A helical tyrosine, contacted by both antibody chains, lay at the heart of the site on LYR motif-containing protein 4 isoform X3. Every structure and outcome described here was computed, and nothing was measured.

Target: MAASSRAQVLSLYRALLRESKKFSSYNYRTYAIRRIRDVFRENKNASDPKMVQALLDQAKDSLAIIQRQFTFD

Starting antibody Fv: VH: QVQLVQSGAEVKKPGASVKVSCKASGYTLTDYEMHWVRQAPGQGLEWMGRINPKYGTTKYAPRLQDRVTMTRDTSTSTVYMELSSLRSEDTAVYYCARLFPDPFNYWGQGTTVTVSS VL: DVVMTQSPLSLPVTLGQPASISCKSSQSLLFLFGINQLNWFQQRPGQSPRRLIYEASKRDSGVPDRFSGSGSGTDFTLKISRVEAEDVGVYYCMQQLYNPGTFGQGTRLEIK

The predicted pose of the binder on its target:
């Protein structure tokens, strides 16, 4: 689970960065990338399964938001 | 000290065009997007669009898209907003501004454009 | 377009008393990691607007702590805990999450 969860976290991190780079607004793109990096940096060494799951859930929700905003932008 | 200094007031006839300038100082123009916002007399604020001065790329409010053009001259640290086919409804104060997600908020002093027959 | 609806549009307040302004958006302003993308601006008579609040609840630099923002999703509030004479002006909420950016109609705050 820990190794699988870490792989999921990294996968979502990369997906969030990739989708954020598609924002047409330079300022919003830079803001989004910085926010994503800060959240994952703050949780870089998390090992508590509940905290890791919370990060995964937040990352999934955030990915859905970015993909929706890019489509409408 | 960041400043956005706009060109002076304009009086235009319907059907003409107006081009308003916004000269930026105290920072590097190409680091931040510039927005244009207008305010008709006694009315609220209307977002018109934005320009990325680094690439010259723009996004305009759909209801103005066919009449507005935003450009920049990086050598003079200046952005421009041109509105064509002017109508009396375009009478307003026009502002350039650095807006969110910019960490700092700056507005020009405003440029009054009066469209009258 | 995302419609931003403010209430009330006219707000007479006695000096030293609290004031509260509502802003409702036609779309959720929730962004990454629980952050709401709602700004509040103040426009004093004869002046350019200035930002007071960003991300729904964060005060901009130099903004007195009597100003506070709250809310989430579609419902937001700006509060002034004790109105001062210098607070006279028009207050706007704004979203830039969706294109085009849109402002509320404005709330005119006056001292009665």
């Amino acid at each position: 689970m820990a190794a699988s969860s870490r792989a999921q976290v990294l996968s979502l991190y990369r997906a969030l960065l990739r989708e954020s780079k598609k924002f047409s607004s330079y300022n919003y793109r830079t803001y989004a990338i910085r926010r994503i990096r800060d959240v994952f940096r703050e949780n870089k060494n998390a090992s508590d399964p509940k905290m890791v799951q919370a990060l995964l859930d937040q990352a999934k929700d955030s990915l859905a938001i970015i993909q929706r905003q890019f489509t409408f932008d | 000290q960041v400043q956005l200094v706009q060109s002076g007031a304009e009086v235009k006839k319907p059907g003409a065009s107006v081009k308003v300038s916004c000269k930026a100082s105290g920072y590097t123009l190409t680091d931040y997007e510039m927005h244009w916002v207008r305010q008709a007399p006694g009315q609220g604020l209307e977002w018109m669009g934005r320009i990325n001065p680094k690439y010259g790329t723009t996004k305009y409010a759909p209801r103005l898209q066919d009449r507005v053009t935003m450009t920049r001259d990086t050598s003079t640290s200046t952005v421009y907003m041109e509105l064509s086919s002017l109508r009396s409804e375009d009478t307003a104060v026009y502002y350039c501004a650095r807006l969110f997600p910019d960490p700092f908020n700056y507005w020009g002093q405003g440029t009054t454009v009066t469209v009258s027959s | 377009d995302v419609v931003m609806t403010q209430s009330p549009l006219s707000l007479p307040v006695t000096l030293g008393q609290p004031a509260s302004i509502s802003c409702k958006s036609s779309q959720s302003l929730l962004f990454l990691f629980g952050i709401n993308q709602l700004n509040w601006f103040q426009q004093r008579p004869g002046q350019s607007p200035r930002r007071l609040i960003y991300e729904a609840s964060k005060r901009d630099s130099g903004v007195p702590d009597r100003f506070s923002g709250s809310g989430s999703g579609t419902d937001f509030t700006l509060k002034i805990s004790r109105v001062e004479a210098e607070d006279v002006g028009v207050y706007y909420c704004m979203q830039q999450l969706y294109n085009p950016g849109t402002f509320g109609q404005g709330t005119r705050l006056e001292i009665k």

Heavy- and light-chain residues carry the prefixes H: and L:, target residues carry none, and numbering is sequential along each chain. The central tyrosine was Tyr28. Each candidate was made from, and compared with, the best design so far, termed the parent.

## Candidate 1

H:Phe100Tyr with L:Tyr98Ser scored below the parent. In CDR-H3, the new tyrosine hydrogen-bonded to Tyr31 but gave up the phenylalanine's packing against Tyr28 and Tyr31. In CDR-L3, the short serine only grazed Gln69, losing a hydrogen bond. Either loss of aromatic contact could have contributed.

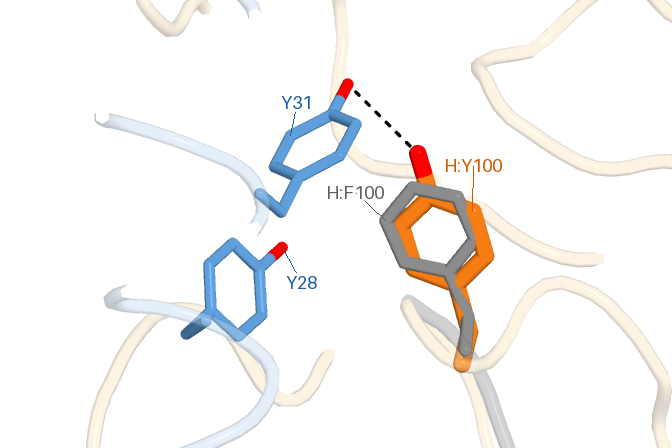
H:Phe100Tyr is shown with the old side chain in gray, the new one in orange, and target residues Tyr28 and Tyr31 in blue. Here and below, any dashes link polar atoms that lie close in one sampled model; a bond that most other predictions lack is treated as absent in the text.

## Candidate 2

Predicted affinity fell sharply with L:Glu55Val and L:Leu97Gln. Valine could not maintain the CDR-L2 hydrogen bond to Tyr31. In CDR-L3, the polar glutamine left Tyr28 and merely brushed Ile65, Arg68 and Gln69. The pose shifted, suggesting that one or both original residues helped to seat the antibody.

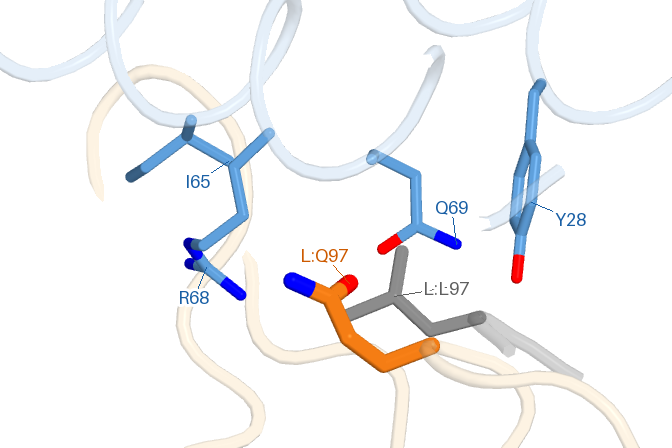
L:Leu97Gln is shown with Tyr28, Ile65, Arg68 and Gln69.

## Candidate 3

L:Phe31Ile and L:Phe33Ile, both in CDR-L1, reduced predicted binding. In an altered pose, L:Ile31 met Ser62 and Ile65 instead of Phe23, Tyr28 and Tyr31, while L:Ile33 kept Ile36 but lost Val39, Gln58, Ala59 and Ser62. Hydrophobicity alone apparently could not replace this pair of rings.

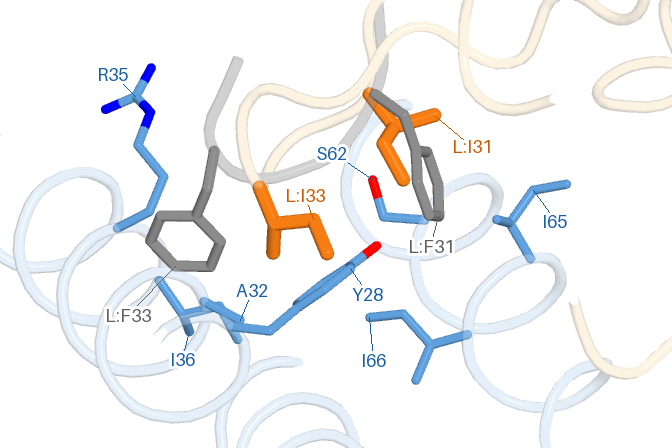
L:Phe31Ile and L:Phe33Ile appear near Tyr28, Ile36, Ser62 and Ile65, with the old binder superimposed on the new pose.

## Candidate 4

With H:Pro103Glu and L:Gln96Glu, predicted affinity rose. The CDR-H3 proline had made no lasting target contact, whereas glutamate formed a salt bridge with Arg34. In CDR-L3, L:Glu96 settled against Tyr28, which glutamine had only skimmed. Charge pairing plausibly helped, although neither substitution was tested alone. Both were carried forward.

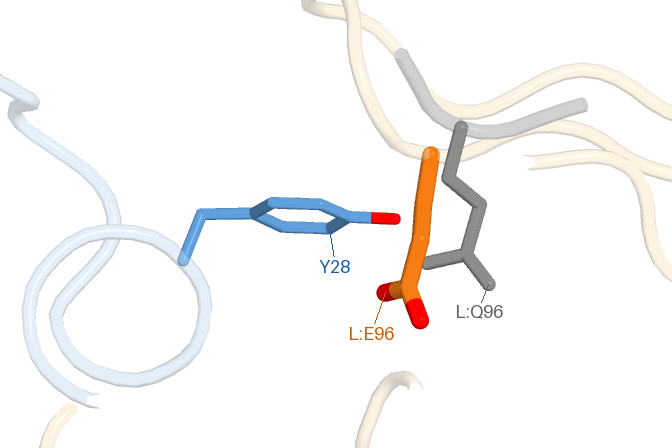
L:Gln96Glu is shown beside Tyr28.

## Candidate 5

Predicted affinity decreased with H:Asn52Gln and H:Asp102Gly. Glutamine brought CDR-H2 into fuller contact with Tyr26, but glycine removed a CDR-H3 salt bridge to Arg34 and most of that position's contact with Tyr31. These losses, perhaps with added loop flexibility, probably outweighed the gain.

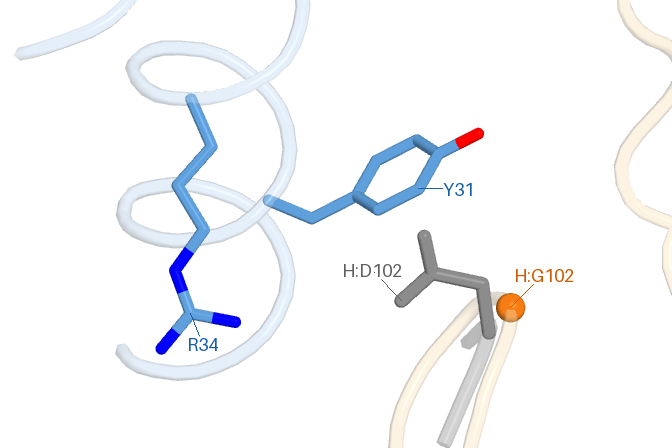
H:Asp102Gly is shown with Tyr31 and Arg34.

## Candidate 6

L:Phe33Tyr with L:Glu55Trp scored far below the parent. The tyrosine retained Ile36, Val39 and Gln58 but lost Arg35 and Phe40, possibly because its hydroxyl suited this largely nonpolar pocket poorly. Tryptophan still hydrogen-bonded to Tyr31 and added packing there. The contacts did not fully explain so large a drop.

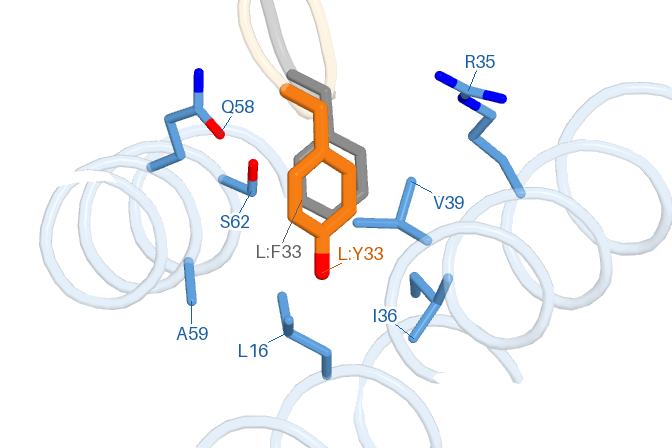
L:Phe33Tyr is shown among Leu16, Arg35, Ile36, Val39, Gln58 and Ser62.

## Candidate 7

H:Asn52Trp and L:Leu97Phe improved predicted binding. Tryptophan lay against Tyr26, which asparagine had scarcely reached. Phenylalanine kept the leucine's contacts with Tyr28 and Gln69, extended to Phe23 and Ile65, and hydrogen-bonded to Gln69 through its backbone. The larger rings probably buried more surface, and both passed into the new parent.

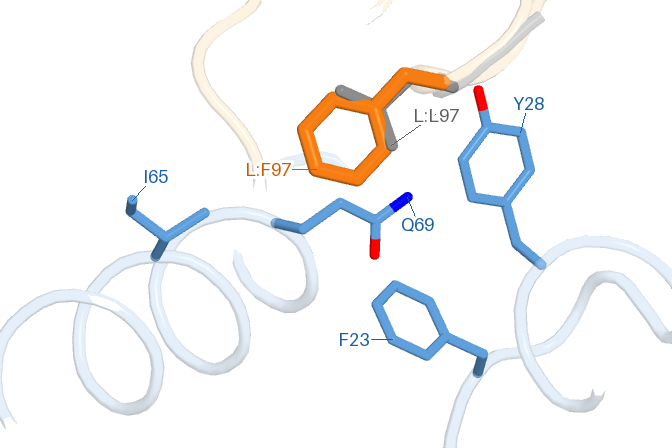
L:Leu97Phe is shown with Phe23, Tyr28, Ile65 and Gln69.

## Candidate 8

Predicted affinity fell steeply after H:Glu33Met and H:His35Asn in CDR-H1. The glutamate had hydrogen-bonded to Ser25 and to the backbone of Tyr26 and Asn27; methionine offered only packing against the latter two. The histidine's marginal contact with Asn27 also vanished, but the lost polar network seemed the likelier cause.

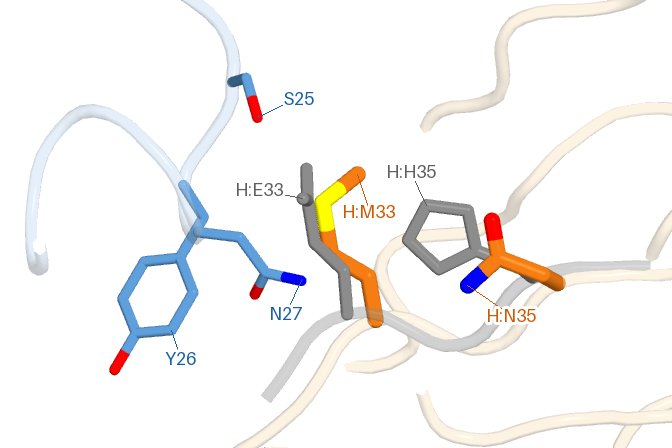
H:Glu33Met and H:His35Asn are shown beside Ser25, Tyr26 and Asn27.

## Candidate 9

H:Tyr32Phe with L:Gln37Thr scored above the parent. The CDR-H1 ring remained peripheral to Tyr26 and Asn27. In CDR-L1, threonine still touched Tyr28 but surrendered the glutamine's hydrogen bonds to Tyr28 and Tyr31. These local changes did not explain the gain, although elsewhere the L:Leu32 backbone bonded to Arg35 and L:Val2 reached Phe72. Both substitutions were kept.

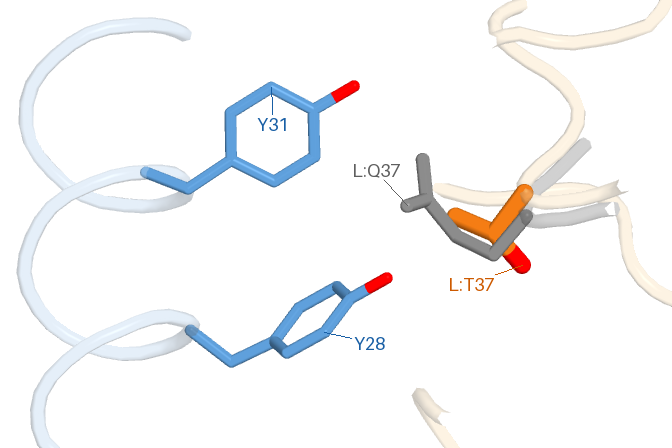
L:Gln37Thr is shown with Tyr28 and Tyr31.

## Candidate 10

L:Phe33Thr and L:Tyr98His greatly reduced predicted binding. In the parent, L:Phe33 occupied the pocket lined by Leu16, Ile36, Val39 and Phe40, while L:Tyr98 hydrogen-bonded to Arg68 and rested against Gln69 and Phe72. Smaller, more polar residues presumably served less well, but the complex could not be modelled reliably enough to assign new contacts.

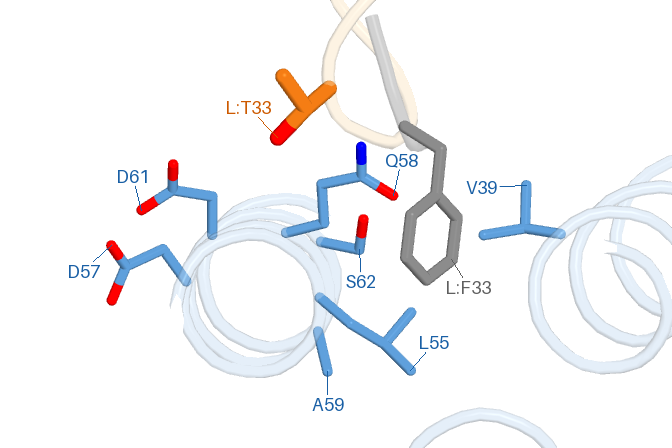
L:Phe33Thr is drawn with Val39, Leu55, Gln58, Ala59 and Ser62.

## Candidate 11

With H:Glu33Ser and L:Leu32Asp, predicted affinity decreased markedly. The antibody's placement was again uncertain. Serine was probably too short to reproduce the glutamate's bonds to Ser25 through Asn27, and aspartate put a charge where the CDR-L1 leucine had nestled among Ala32, Ile36, Ile65 and Ile66.

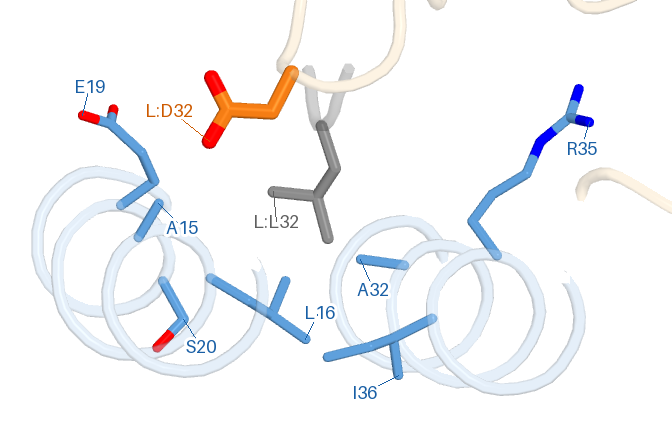
L:Leu32Asp is drawn with Leu16, Glu19, Ala32, Arg35 and Ile36.

## Candidate 12

H:Trp52Ile with L:Leu32Thr scored far below the parent. Isoleucine preserved contact with Tyr26. Threonine kept only Ser62 and Ile66, losing Ala32, Ile36, Ile65 and the backbone bond to Arg35. Together with the aspartate variant, this suggested that the groove between these helices favored a larger nonpolar side chain.

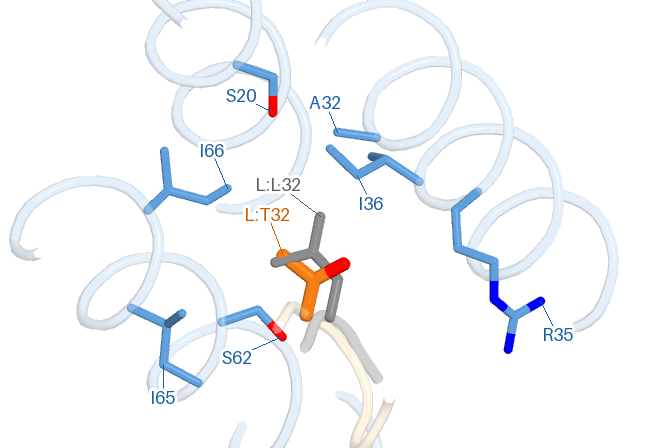
L:Leu32Thr is shown among Ala32, Arg35, Ile36, Ser62, Ile65 and Ile66.

## Candidate 13

Predicted binding was strongly reduced by H:Pro101Trp and H:Asp102Gln. Tryptophan contacted Tyr28 and Tyr31, as proline had, but may have disturbed the shape of CDR-H3. The neutral glutamine stayed against Tyr31 yet lost the Arg34 salt bridge, as glycine had earlier, consistent with a preference for negative charge here.

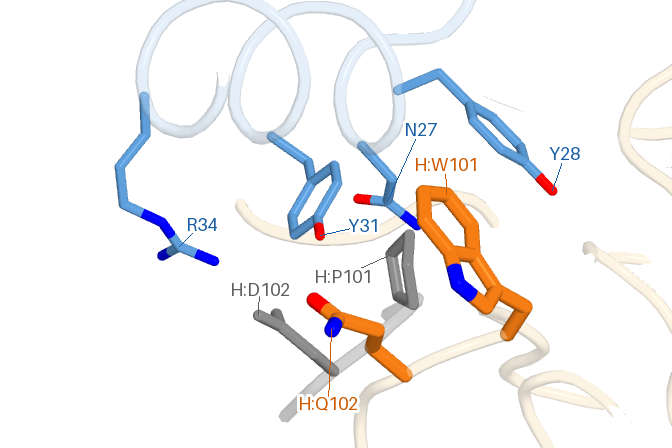
H:Pro101Trp and H:Asp102Gln are shown with Asn27, Tyr28, Tyr31 and Arg34.

## Candidate 14

Predicted affinity fell with L:Phe97Leu and L:Asn99Ser. The restored leucine held only Tyr28, releasing Phe23, Ile65 and Gln69, while serine lost the asparagine's hydrogen bond to Asp73. Both substitutions probably loosened the hold of CDR-L3 on the target's C-terminal region.

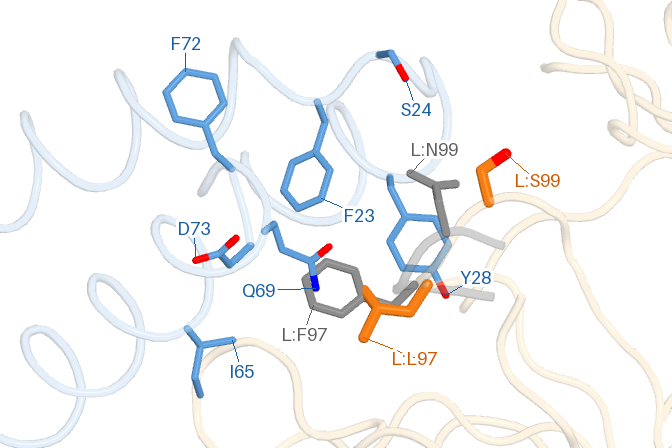
L:Phe97Leu and L:Asn99Ser are shown with Phe23, Tyr28, Ile65, Gln69 and Asp73.

## Candidate 15

L:Phe33Ala and L:Asn99Leu brought a large decrease in predicted affinity. Alanine vacated the phenylalanine's pocket, leaving only faint contact with Gln58 and Ser62, and the leucine side chain could not hydrogen-bond to Asp73. The emptied pocket probably mattered more, since the previous candidate also lost the Asp73 bond yet fell less.

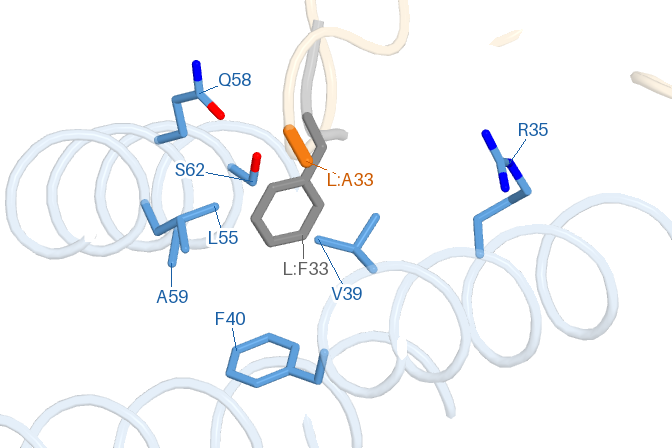
L:Phe33Ala is shown among Arg35, Val39, Phe40, Gln58 and Ser62.

## Final design

Candidate 9 was the best overall and scored far above the starting design, with a confidently predicted interface. It carried H:Tyr32Phe, H:Asn52Trp, H:Pro103Glu, L:Gln37Thr, L:Gln96Glu and L:Leu97Phe.

Final Fv: VH: QVQLVQSGAEVKKPGASVKVSCKASGYTLTDFEMHWVRQAPGQGLEWMGRIWPKYGTTKYAPRLQDRVTMTRDTSTSTVYMELSSLRSEDTAVYYCARLFPDEFNYWGQGTTVTVSS VL: DVVMTQSPLSLPVTLGQPASISCKSSQSLLFLFGINTLNWFQQRPGQSPRRLIYEASKRDSGVPDRFSGSGSGTDFTLKISRVEAEDVGVYYCMQEFYNPGTFGQGTRLEIK

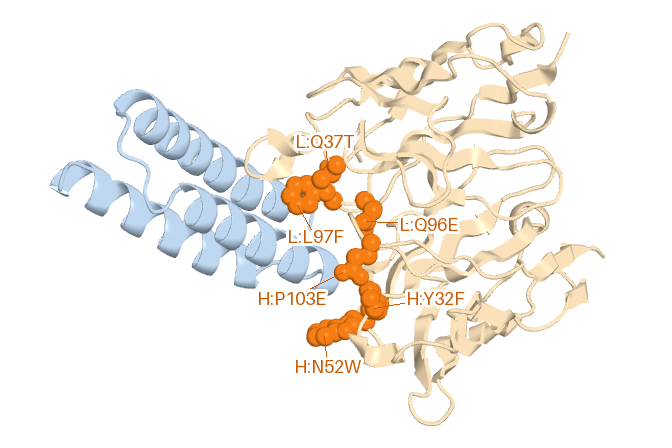
The final complex is shown with the target in pale blue, the binder in pale orange, and side chains that differ from the start as orange spheres.

## What the predictions favored

Because substitutions came in pairs, the preferences at single positions remained inferences. On the light chain, the predictions favored substantial nonpolar side chains: L:Leu32 between Ile36 and Ile65, L:Phe33 in the pocket at Val39 and Phe40, and L:Phe97 spanning Phe23, Tyr28 and Ile65. L:Phe31, H:Phe100 and H:Pro101 covered the Tyr28 and Tyr31 patch, and H:Trp52 offered a broad ring to Tyr26.

Around this core, the predictions favored matched polar partners: H:Glu33 for Ser25 through Asn27, acidic H:Asp102 and H:Glu103 for Arg34, L:Glu55 for Tyr31, L:Tyr98 for Arg68, and L:Asn99 for Asp73. They disfavored smaller or more polar replacements for L:Leu32, L:Phe33 and L:Phe97, including even tyrosine in place of L:Phe33, and removal of the carboxylate from H:Glu33 or H:Asp102.